# Minibinder substitutions against a nuclear transport factor 2 family protein

The target was a nuclear transport factor 2 family protein from Bacteroidota, or possibly one domain of it.

Target sequence: MTIPTAITHQEIMQCEQLLFEAMRSSDVETLDKLLHDDLIFMIPNGQTVTKKADLDSHKAGTMTIDEANLTFGEIALIDDCAVSTVTMTASGKMLGQPLSGEFRYVRMWKKFDGQMKVIGGSCIQTQ

Starting minibinder, 87 residues: RLAAFFSERMRRRLLRTLARLDPDDPIVVRRERDAKGESVVVIFLLNTIFVAKPTPEQFRELVEELREEFRIVEVEDEGRVVILKPR

In silico complex, binder last:
Amino acid sequence: MTIPTAITHQEIMQCEQLLFEAMRSSDVETLDKLLHDDLIFMIPNGQTVTKKADLDSHKAGTMTIDEANLTFGEIALIDDCAVSTVTMTASGKMLGQPLSGEFRYVRMWKKFDGQMKVIGGSCIQTQ
Amino acid sequence: RLAAFFSERMRRRLLRTLARLDPDDPIVVRRERDAKGESVVVIFLLNTIFVAKPTPEQFRELVEELREEFRIVEVEDEGRVVILKPR
């Protein structure tokens, strides 16, 4: 029996992959588990969004992603927290706007009772 | 050609990534269902994951096309997971 005591690089990669799949498929149940209730996240237009607003957008079906790829970037492990970067190339629509291009994310993760949650982050459009 | 169900931009990115493989780098091609129950193909190679929604026939075509350039080293889960490597 292994008792998890520290965050690993592999654990964050797995969380990022799970988040990517949940975002692409609008899997609200998984997003709810991966996102902290008090998270602050900035989208490319400079606006910050809450967890509720993000989940409501997925429930409303206003975001569709038809194809995508995810490239893992840097991961910094800081005690029970981590900071990660990933690059996503995607096409579809988001919040009523065409989504097509390359987006770079930074996300801050923290472990709560054995489960990693996003507590903050930002997304910029790089292409 | 390869993976015609991807857009041209995504296909070019996939091809460029495939060209960077060293002989021991695996290509993992997996068919699975997403949270909405839709069939998706997931291609993991190097530090990148590619995802699209092909039909089952398109999945088989993808594997056939990859086998022309790459060698299959493992097939799992009744053909839903195919692992390839450069020749």
């Amino acid at each position: 029996m292994t008792i998890p005591t520290a965050i690993t690089h592999q654990e964050i990669m797995q969380c990022e992959q799970l988040l990517f799949e949940a975002m692409r498929s609008s899997d609200v149940e998984t997003l709810d588990k991966l996102l902290h209730d008090d998270l602050i996240f900035m989208i490319p237009n400079g606006q910050t969004v809450t967890k509720k607003a993000d989940l409501d957008s997925h429930k409303a079906g206003t975001m569709t992603i038809d194809e995508a790829n995810l490239t893992f970037g840097e991961i910094a492990l800081i005690d029970d927290c981590a900071v990660s970067t990933v690059t996503m190339t995607a096409s579809g629509k988001m919040l009523g706007q065409p989504l097509s291009g390359e987006f770079r994310y930074v996300r801050m993760w923290k472990k709560f009772d054995g489960q990693m949650k996003v507590i903050g982050g930002s997304c910029i459009q790089t292409q | 050609r390869l993976a015609a169900f991807f857009s041209e931009r995504m296909r070019r990115r996939l091809l460029r990534t495939l060209a960077r493989l060293d002989p021991d780098d695996p290509i993992v091609v997996r068919r699975e269902r997403d949270a909405k129950g839709e069939s998706v193909v997931v291609i993991f190679l190097l530090n990148t994951i590619f995802v699209a929604k092909p039909t089952p026939e398109q999945f088989r075509e993808l594997v056939e096309e990859l086998r022309e350039e790459f060698r299959i080293v493992e097939v799992e889960d009744e053909g839903r997971v195919v692992i390839l490597k450069p020749r």

The site combined an exposed strand edge, around target Asp66 to Phe72, with a helical surface bearing Gln17, Phe20 and Arg24. The binder's third strand paired with that edge, and its first helix lay alongside.

All structures and outcomes here were computed predictions, which real binding may not follow. Each trial was compared with the template, the best design up to that point.

## 1. M10R and D34Y

With M10R and D34Y, the binder was predicted to bind worse. Met10, in its first helix, had packed against target Glu67, Ala68, Asn69 and Thr89, while Asp34, in its first strand, had touched target Ser25. A charged arginine or bulky tyrosine may have fitted poorly, but the variant had no reliable pose to check.

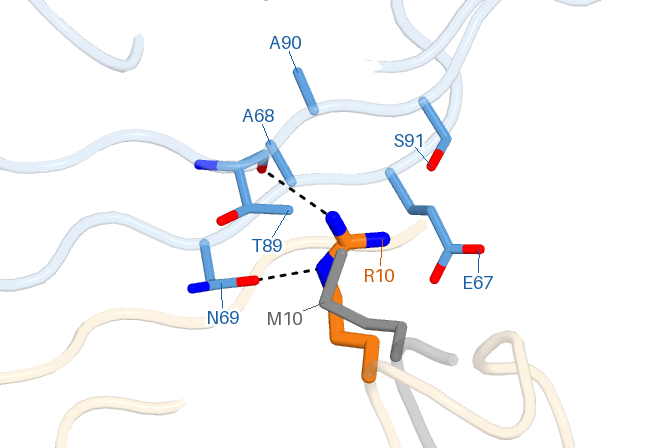
M10R near target Glu67, Ala68, Asn69 and Thr89, with the old side chain gray, the new one orange and target residues blue. Each close-up shows one of several predicted models, with close polar atoms joined by dashes; the text follows the consensus of the predictions, so the two can differ.

## 2. F50H and K53R

F50H with K53R was predicted to bind far worse and could not be placed with confidence. Binder Phe50, on the pairing strand, had rested on target Asn69, which a smaller, more polar histidine might cover less well. At loop position 53, arginine kept a positive charge where lysine had sat near target Arg24.

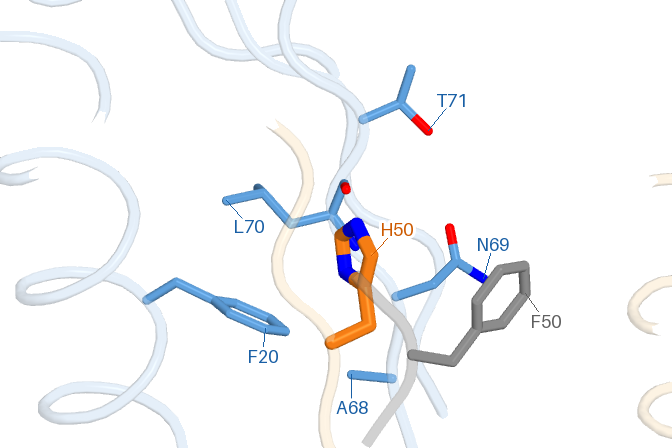
F50H, overlaid on the template's pose, near target Ala68, Asn69 and Leu70.

## 3. K36R, N47G and K53P

Far worse binding was predicted for K36R, N47G and K53P, all in binder loops. Asn47 had hydrogen-bonded to the backbone of target Phe72 through both backbone and side chain, and Lys36 had touched target Ser25. Glycine removed the Asn47 side chain and proline restricted the backbone at 53, but the pose was too uncertain to show what mattered.

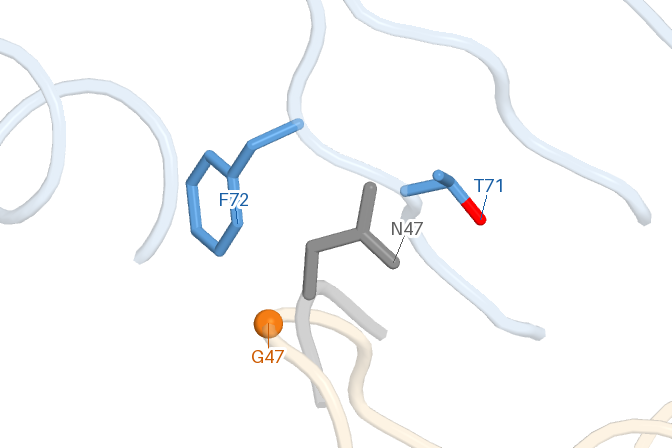
N47G, overlaid on the template's pose, beside target Thr71 and Phe72.

## 4. M10Q, D34N and V51H

The variant carrying M10Q, D34N and V51H was predicted to bind worse. Binder Val51 had packed against target Phe20 and Arg24 while pairing with the Ala68 backbone. No dependable pose emerged, though polar replacements for Val51 and Met10 plausibly weakened packing, and D34N removed a negative charge.

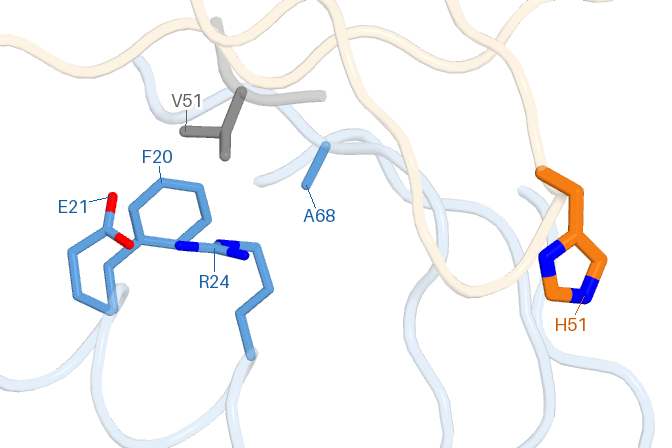
V51H, overlaid on the template's pose, near target Phe20, Arg24 and Ala68.

## 5. R13Q, A35E and I49S

Together, R13Q, A35E and I49S were predicted to bind far worse, with no settled placement. Binder Ile49 had packed against target Gln17, Phe20 and Phe72, a largely nonpolar patch that serine would struggle to fill. A35E also put an acid where the binder had touched target Asp27, and R13Q shortened a helix side chain that had hydrogen-bonded to target Asn69.

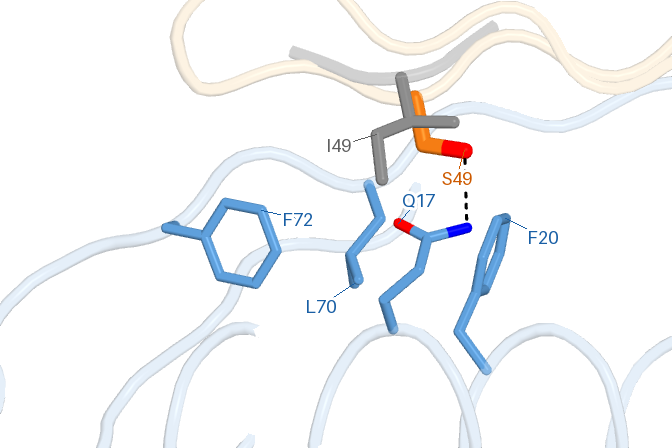
I49S among target Gln17, Phe20, Leu70 and Phe72.

## 6. A35H and V51E

A35H and V51E made a variant predicted to bind far worse. Although glutamate at binder position 51 might have paired with target Arg24, it also brought charge to a spot that had packed on Phe20. Histidine added bulk where Ala35 had met target Asp27. The unresolved pose left both explanations open.

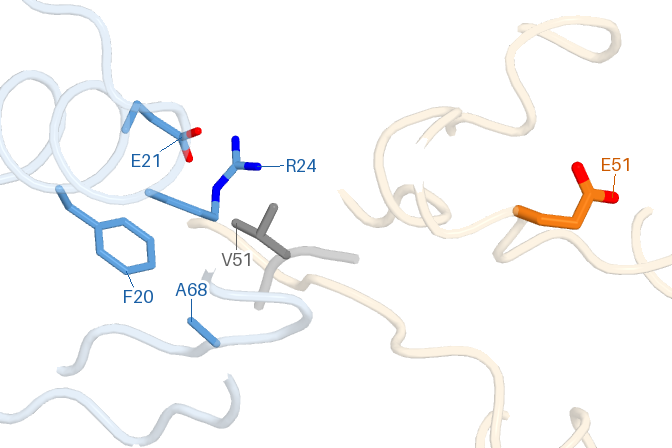
V51E, overlaid on the template's pose, near target Phe20, Glu21 and Arg24.

## 7. F6L and E38R

F6L with E38R was predicted to bind better and became the template. Binder Phe6, in a loop, had packed on target Glu67, which leucine only grazed. Position 38, in the second strand, made no steady target contact as either residue. Elsewhere, binder Lys53 gained a salt bridge to target Asp66, while Met10 lost its packing on target Thr89. The bridge may have helped, but the substituted residues' own contacts did not explain the gain.

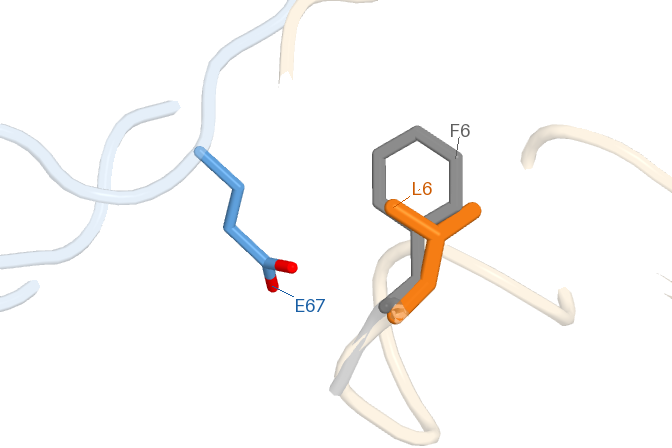
F6L beside target Glu67.

## 8. L6A, R9P and I49V

For L6A, R9P and I49V, the prediction was far worse binding, without a trustworthy pose. In the template, binder Arg9 had formed a salt bridge with target Glu102 and a hydrogen bond with Gln127. Proline could supply neither and might disturb the helix. Valine offered less bulk against target Phe20 and Phe72, while L6A trimmed an already marginal contact.

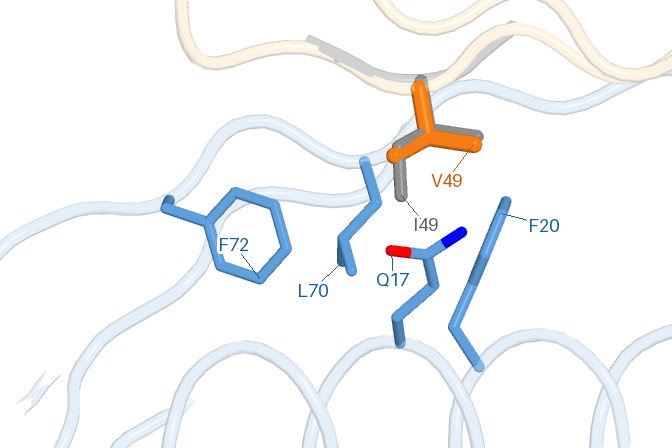
I49V among target Gln17, Phe20, Leu70 and Phe72.

## 9. L6I, I49V and K53W

The combination of L6I, I49V and K53W was predicted to bind far worse. L6I changed only the branching of a lightly engaged side chain, but tryptophan could not reproduce binder Lys53's salt bridge to target Asp66. Valine again may have underfilled the aromatic patch, although the doubtful pose and accompanying substitutions prevented a firm conclusion.

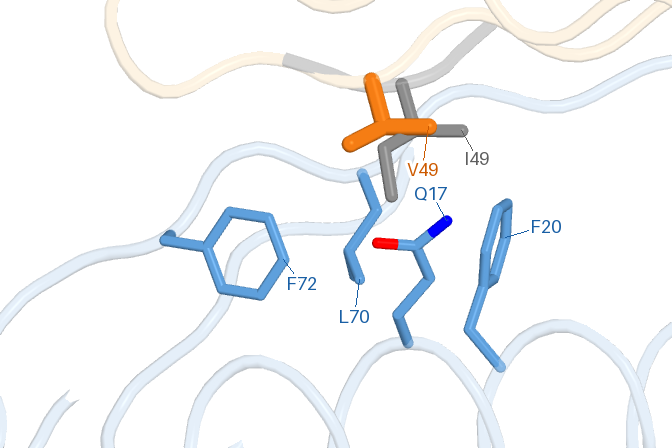
I49V near target Gln17, Phe20, Leu70 and Phe72.

## 10. R13S and T48K

R13S and T48K were predicted to bind worse than the template. Binder Arg13 had hydrogen-bonded to target Thr89 and formed a salt bridge with Glu102, whereas serine merely brushed Asn69. On the pairing strand, Lys48 kept threonine's hydrogen bond to target Thr71 and added packing there. Binder Phe44 and Ile49 also gained packing, but Asp34 lost its salt bridge to target Arg24. The lost charge pairs may have outweighed the additions.

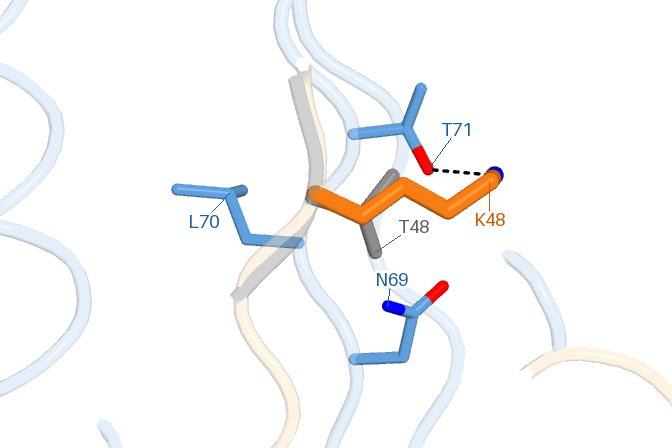
T48K beside target Asn69, Leu70 and Thr71.

## 11. K36Y and N47Q

Binding was predicted to be far worse with K36Y and N47Q. Tyrosine replaced a flexible binder lysine that had been resting on target Ser26. Glutamine kept Asn47's amide on a longer side chain, perhaps overshooting the backbone of target Phe72, but no convincing pose was available to confirm this.

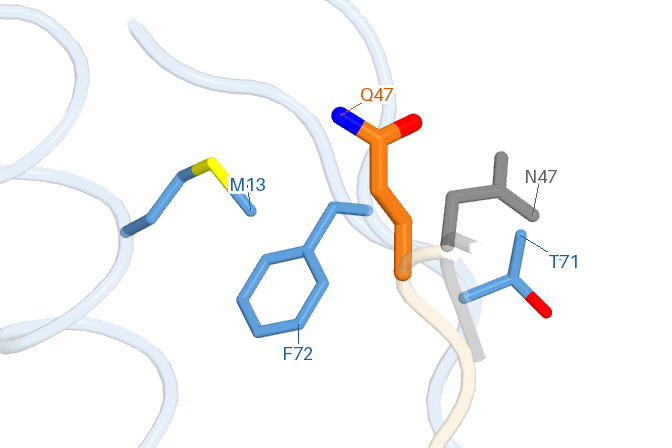
N47Q near target Met13, Thr71 and Phe72.

## 12. R9V, D34N and F50M

With R9V, D34N and F50M, the design was predicted to bind far worse, and its placement was unclear. The substitutions removed the binder charges that had paired with target Glu102 and Arg24, along with the ring that had covered Asn69. Any of these losses could have contributed.

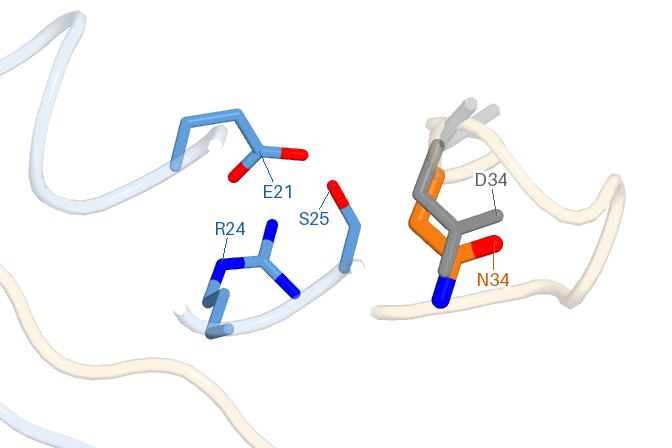
D34N near target Glu21, Arg24 and Ser25.

## 13. M10D, N47H and K53R

M10D, N47H and K53R yielded a design predicted to bind far worse. Aspartate put a short, negative side chain where binder Met10 had packed on target Glu67, possibly causing repulsion. The other substitutions altered the binder's partners for target Phe72 and Asp66, with effects that the ill-defined pose could not reveal.

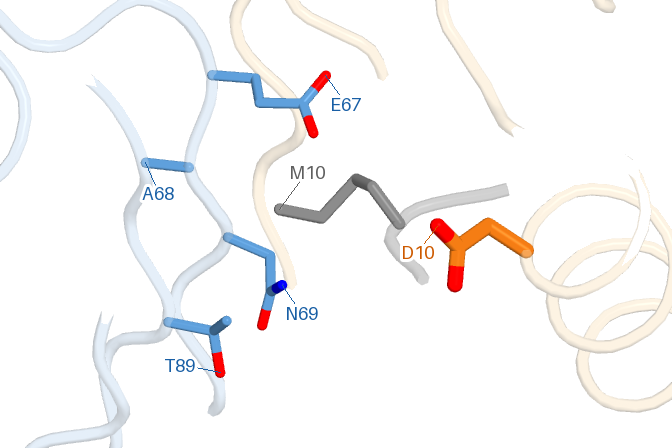
M10D, overlaid on the template's pose, near target Glu67, Ala68, Asn69 and Thr89.

## 14. S7T and I49F

The pair S7T and I49F was predicted to bind far worse and lacked a credible pose. Binder Ser7, in a loop, had hydrogen-bonded to target Glu67, and threonine's extra methyl might have hindered that. Phenylalanine at 49 may have crowded target Phe20 and Phe72. Alongside the serine and valine variants, this suggested that the patch needed a particular size and shape.

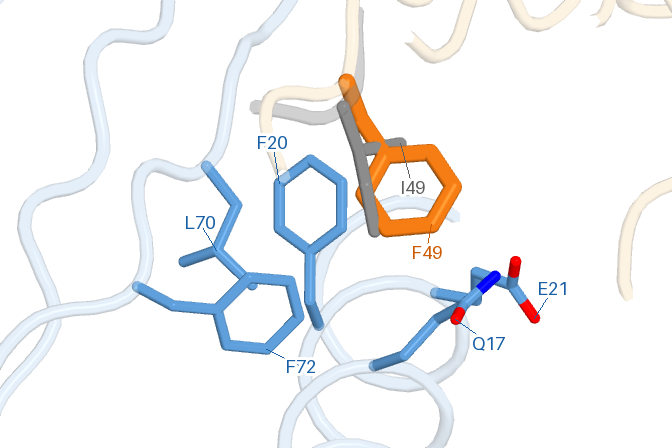
I49F, overlaid on the template's pose, among target Gln17, Phe20 and Phe72.

## 15. E32F, N47H and T48S

Worse binding was predicted for E32F, N47H and T48S. Binder His47 kept the backbone pairing with target Phe72 but lacked asparagine's side-chain hydrogen bond, and Ser48 lost threonine's bond to target Thr71. Position 32, in the first strand, had no steady contact before or after. Binder residues 34 to 36 also stopped packing on target Ser25 to Asp27. New contacts from binder Met10 and Ile49 apparently did not compensate.

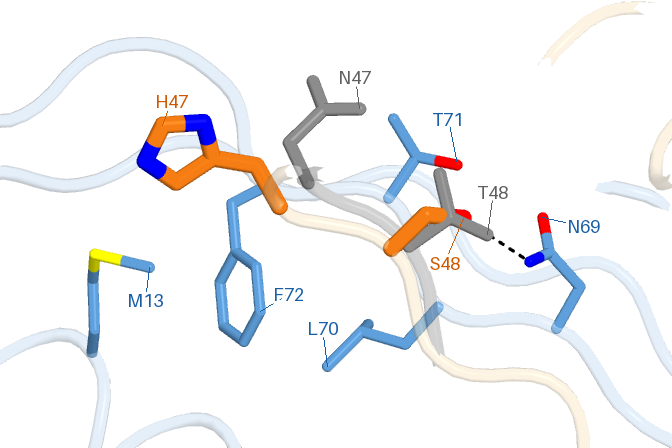
N47H and T48S along target Asn69, Leu70, Thr71 and Phe72.

## 16. K36S, V40T and F50Y

K36S, V40T and F50Y were predicted to bind about as well as the template, which was retained. Binder Tyr50 packed on target Asn69 as phenylalanine had, and Thr40, in the second strand, skimmed target Arg24 as valine had. Ser36 gave up lysine's contact with target Ser26, and binder Asp34 and Ala35 lost their contacts, including the Arg24 salt bridge. Binder Phe44 gained packing on target Gln17, perhaps offsetting these losses.

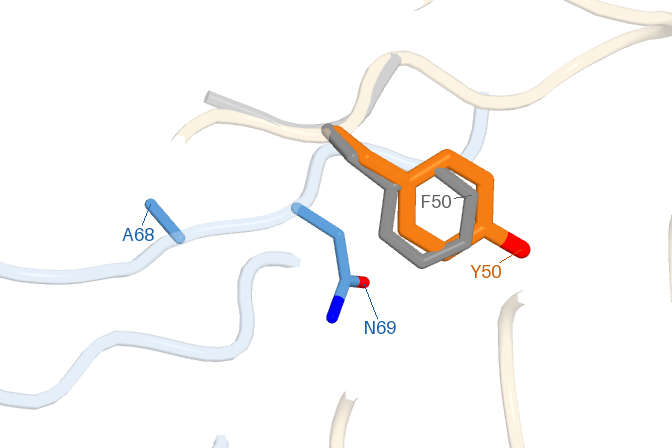
F50Y beside target Ala68 and Asn69.

## 17. D34E, A52M and K53R

The design with D34E, A52M and K53R was predicted to bind far better and became the template. Binder Glu34 preserved the salt bridge to target Arg24 and the packing on Ser25. Met52, on the pairing strand, only grazed target Asp66, much like alanine. Arg53 still packed on Asp66 and lay near the like-charged Arg24, but traded lysine's salt bridge for a hydrogen bond to the backbone of target Ile65.

Binder Leu6 and Val51 gained packing on target Glu67 and Ala68, respectively, suggesting a snugger fit. K53R had also appeared in trials 2 and 13, so arginine there did not guarantee a gain.

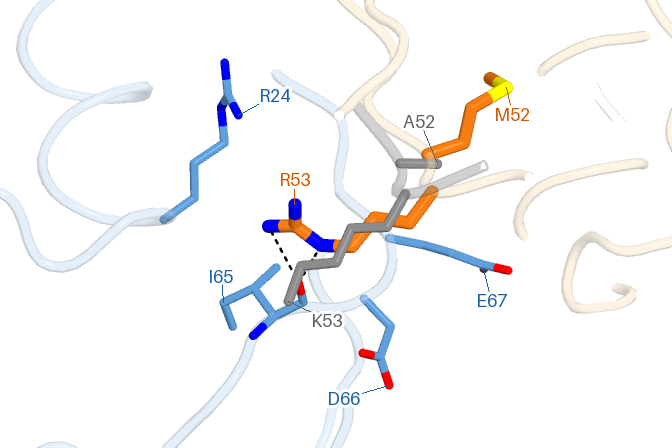
K53R and A52M near target Arg24, Ile65, Asp66 and Glu67.

## 18. K36R and M52A

K36R with M52A was predicted to bind far worse. Binder Arg36 lost lysine's contact with target Ser26, and Ala52 made only glancing contact with target Asp66 and Glu67. Binder Glu34, Ala35 and Val51 lost packing on target Ser25, Asp27 and Ala68, respectively. Met52 may have supported the fit indirectly, but its effect could not be separated from that of K36R.

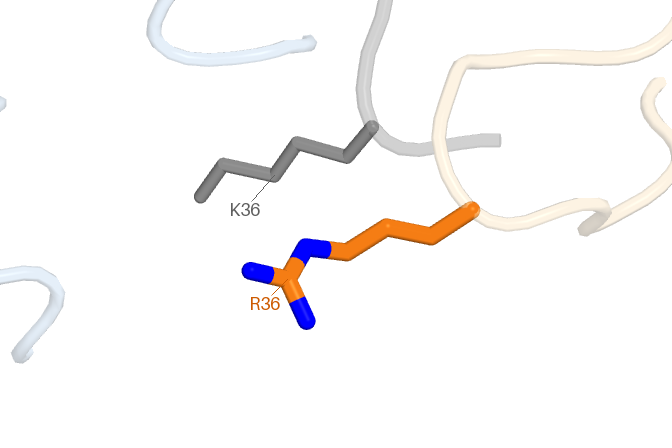
K36R, with the old binder overlaid on the new pose and no target residue close enough to draw.

## The final design and what the target favored

The best design came from trial 17 and carried F6L, D34E, E38R, A52M and K53R. It had a confidently modelled interface and was predicted to bind far better than the start.

Final sequence: RLAAFLSERMRRRLLRTLARLDPDDPIVVRREREAKGRSVVVIFLLNTIFVMRPTPEQFRELVEELREEFRIVEVEDEGRVVILKPR

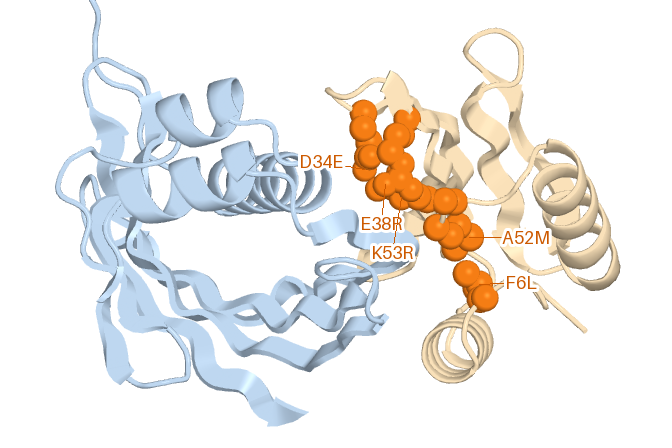
The final complex, with the target pale blue, the binder pale orange and side chains differing from the start as orange spheres.

Because substitutions always came in groups, preferences at single positions remained inferences. The predictions favored backbone pairing of binder Asn47, Ile49 and Val51 with target Phe72, Leu70 and Ala68. Isoleucine at 49 and valine at 51 supplied branched, nonpolar packing around target Phe20. Asn47 and Thr48 added side-chain hydrogen bonds, and phenylalanine or tyrosine at 50 covered target Asn69.

Around that strand, the predictions favored binder Ser7 and Met10 against target Glu67, arginines at 9 and 13 toward target Gln127 and Glu102, and an acid at 34 facing target Arg24. Arg53 beside target Ile65 and Asp66 was favored in combination with Met52 and Glu34. They argued against resizing Ile49, putting polar or charged residues at 10 or 51, replacing Asn47, and removing the helix arginines.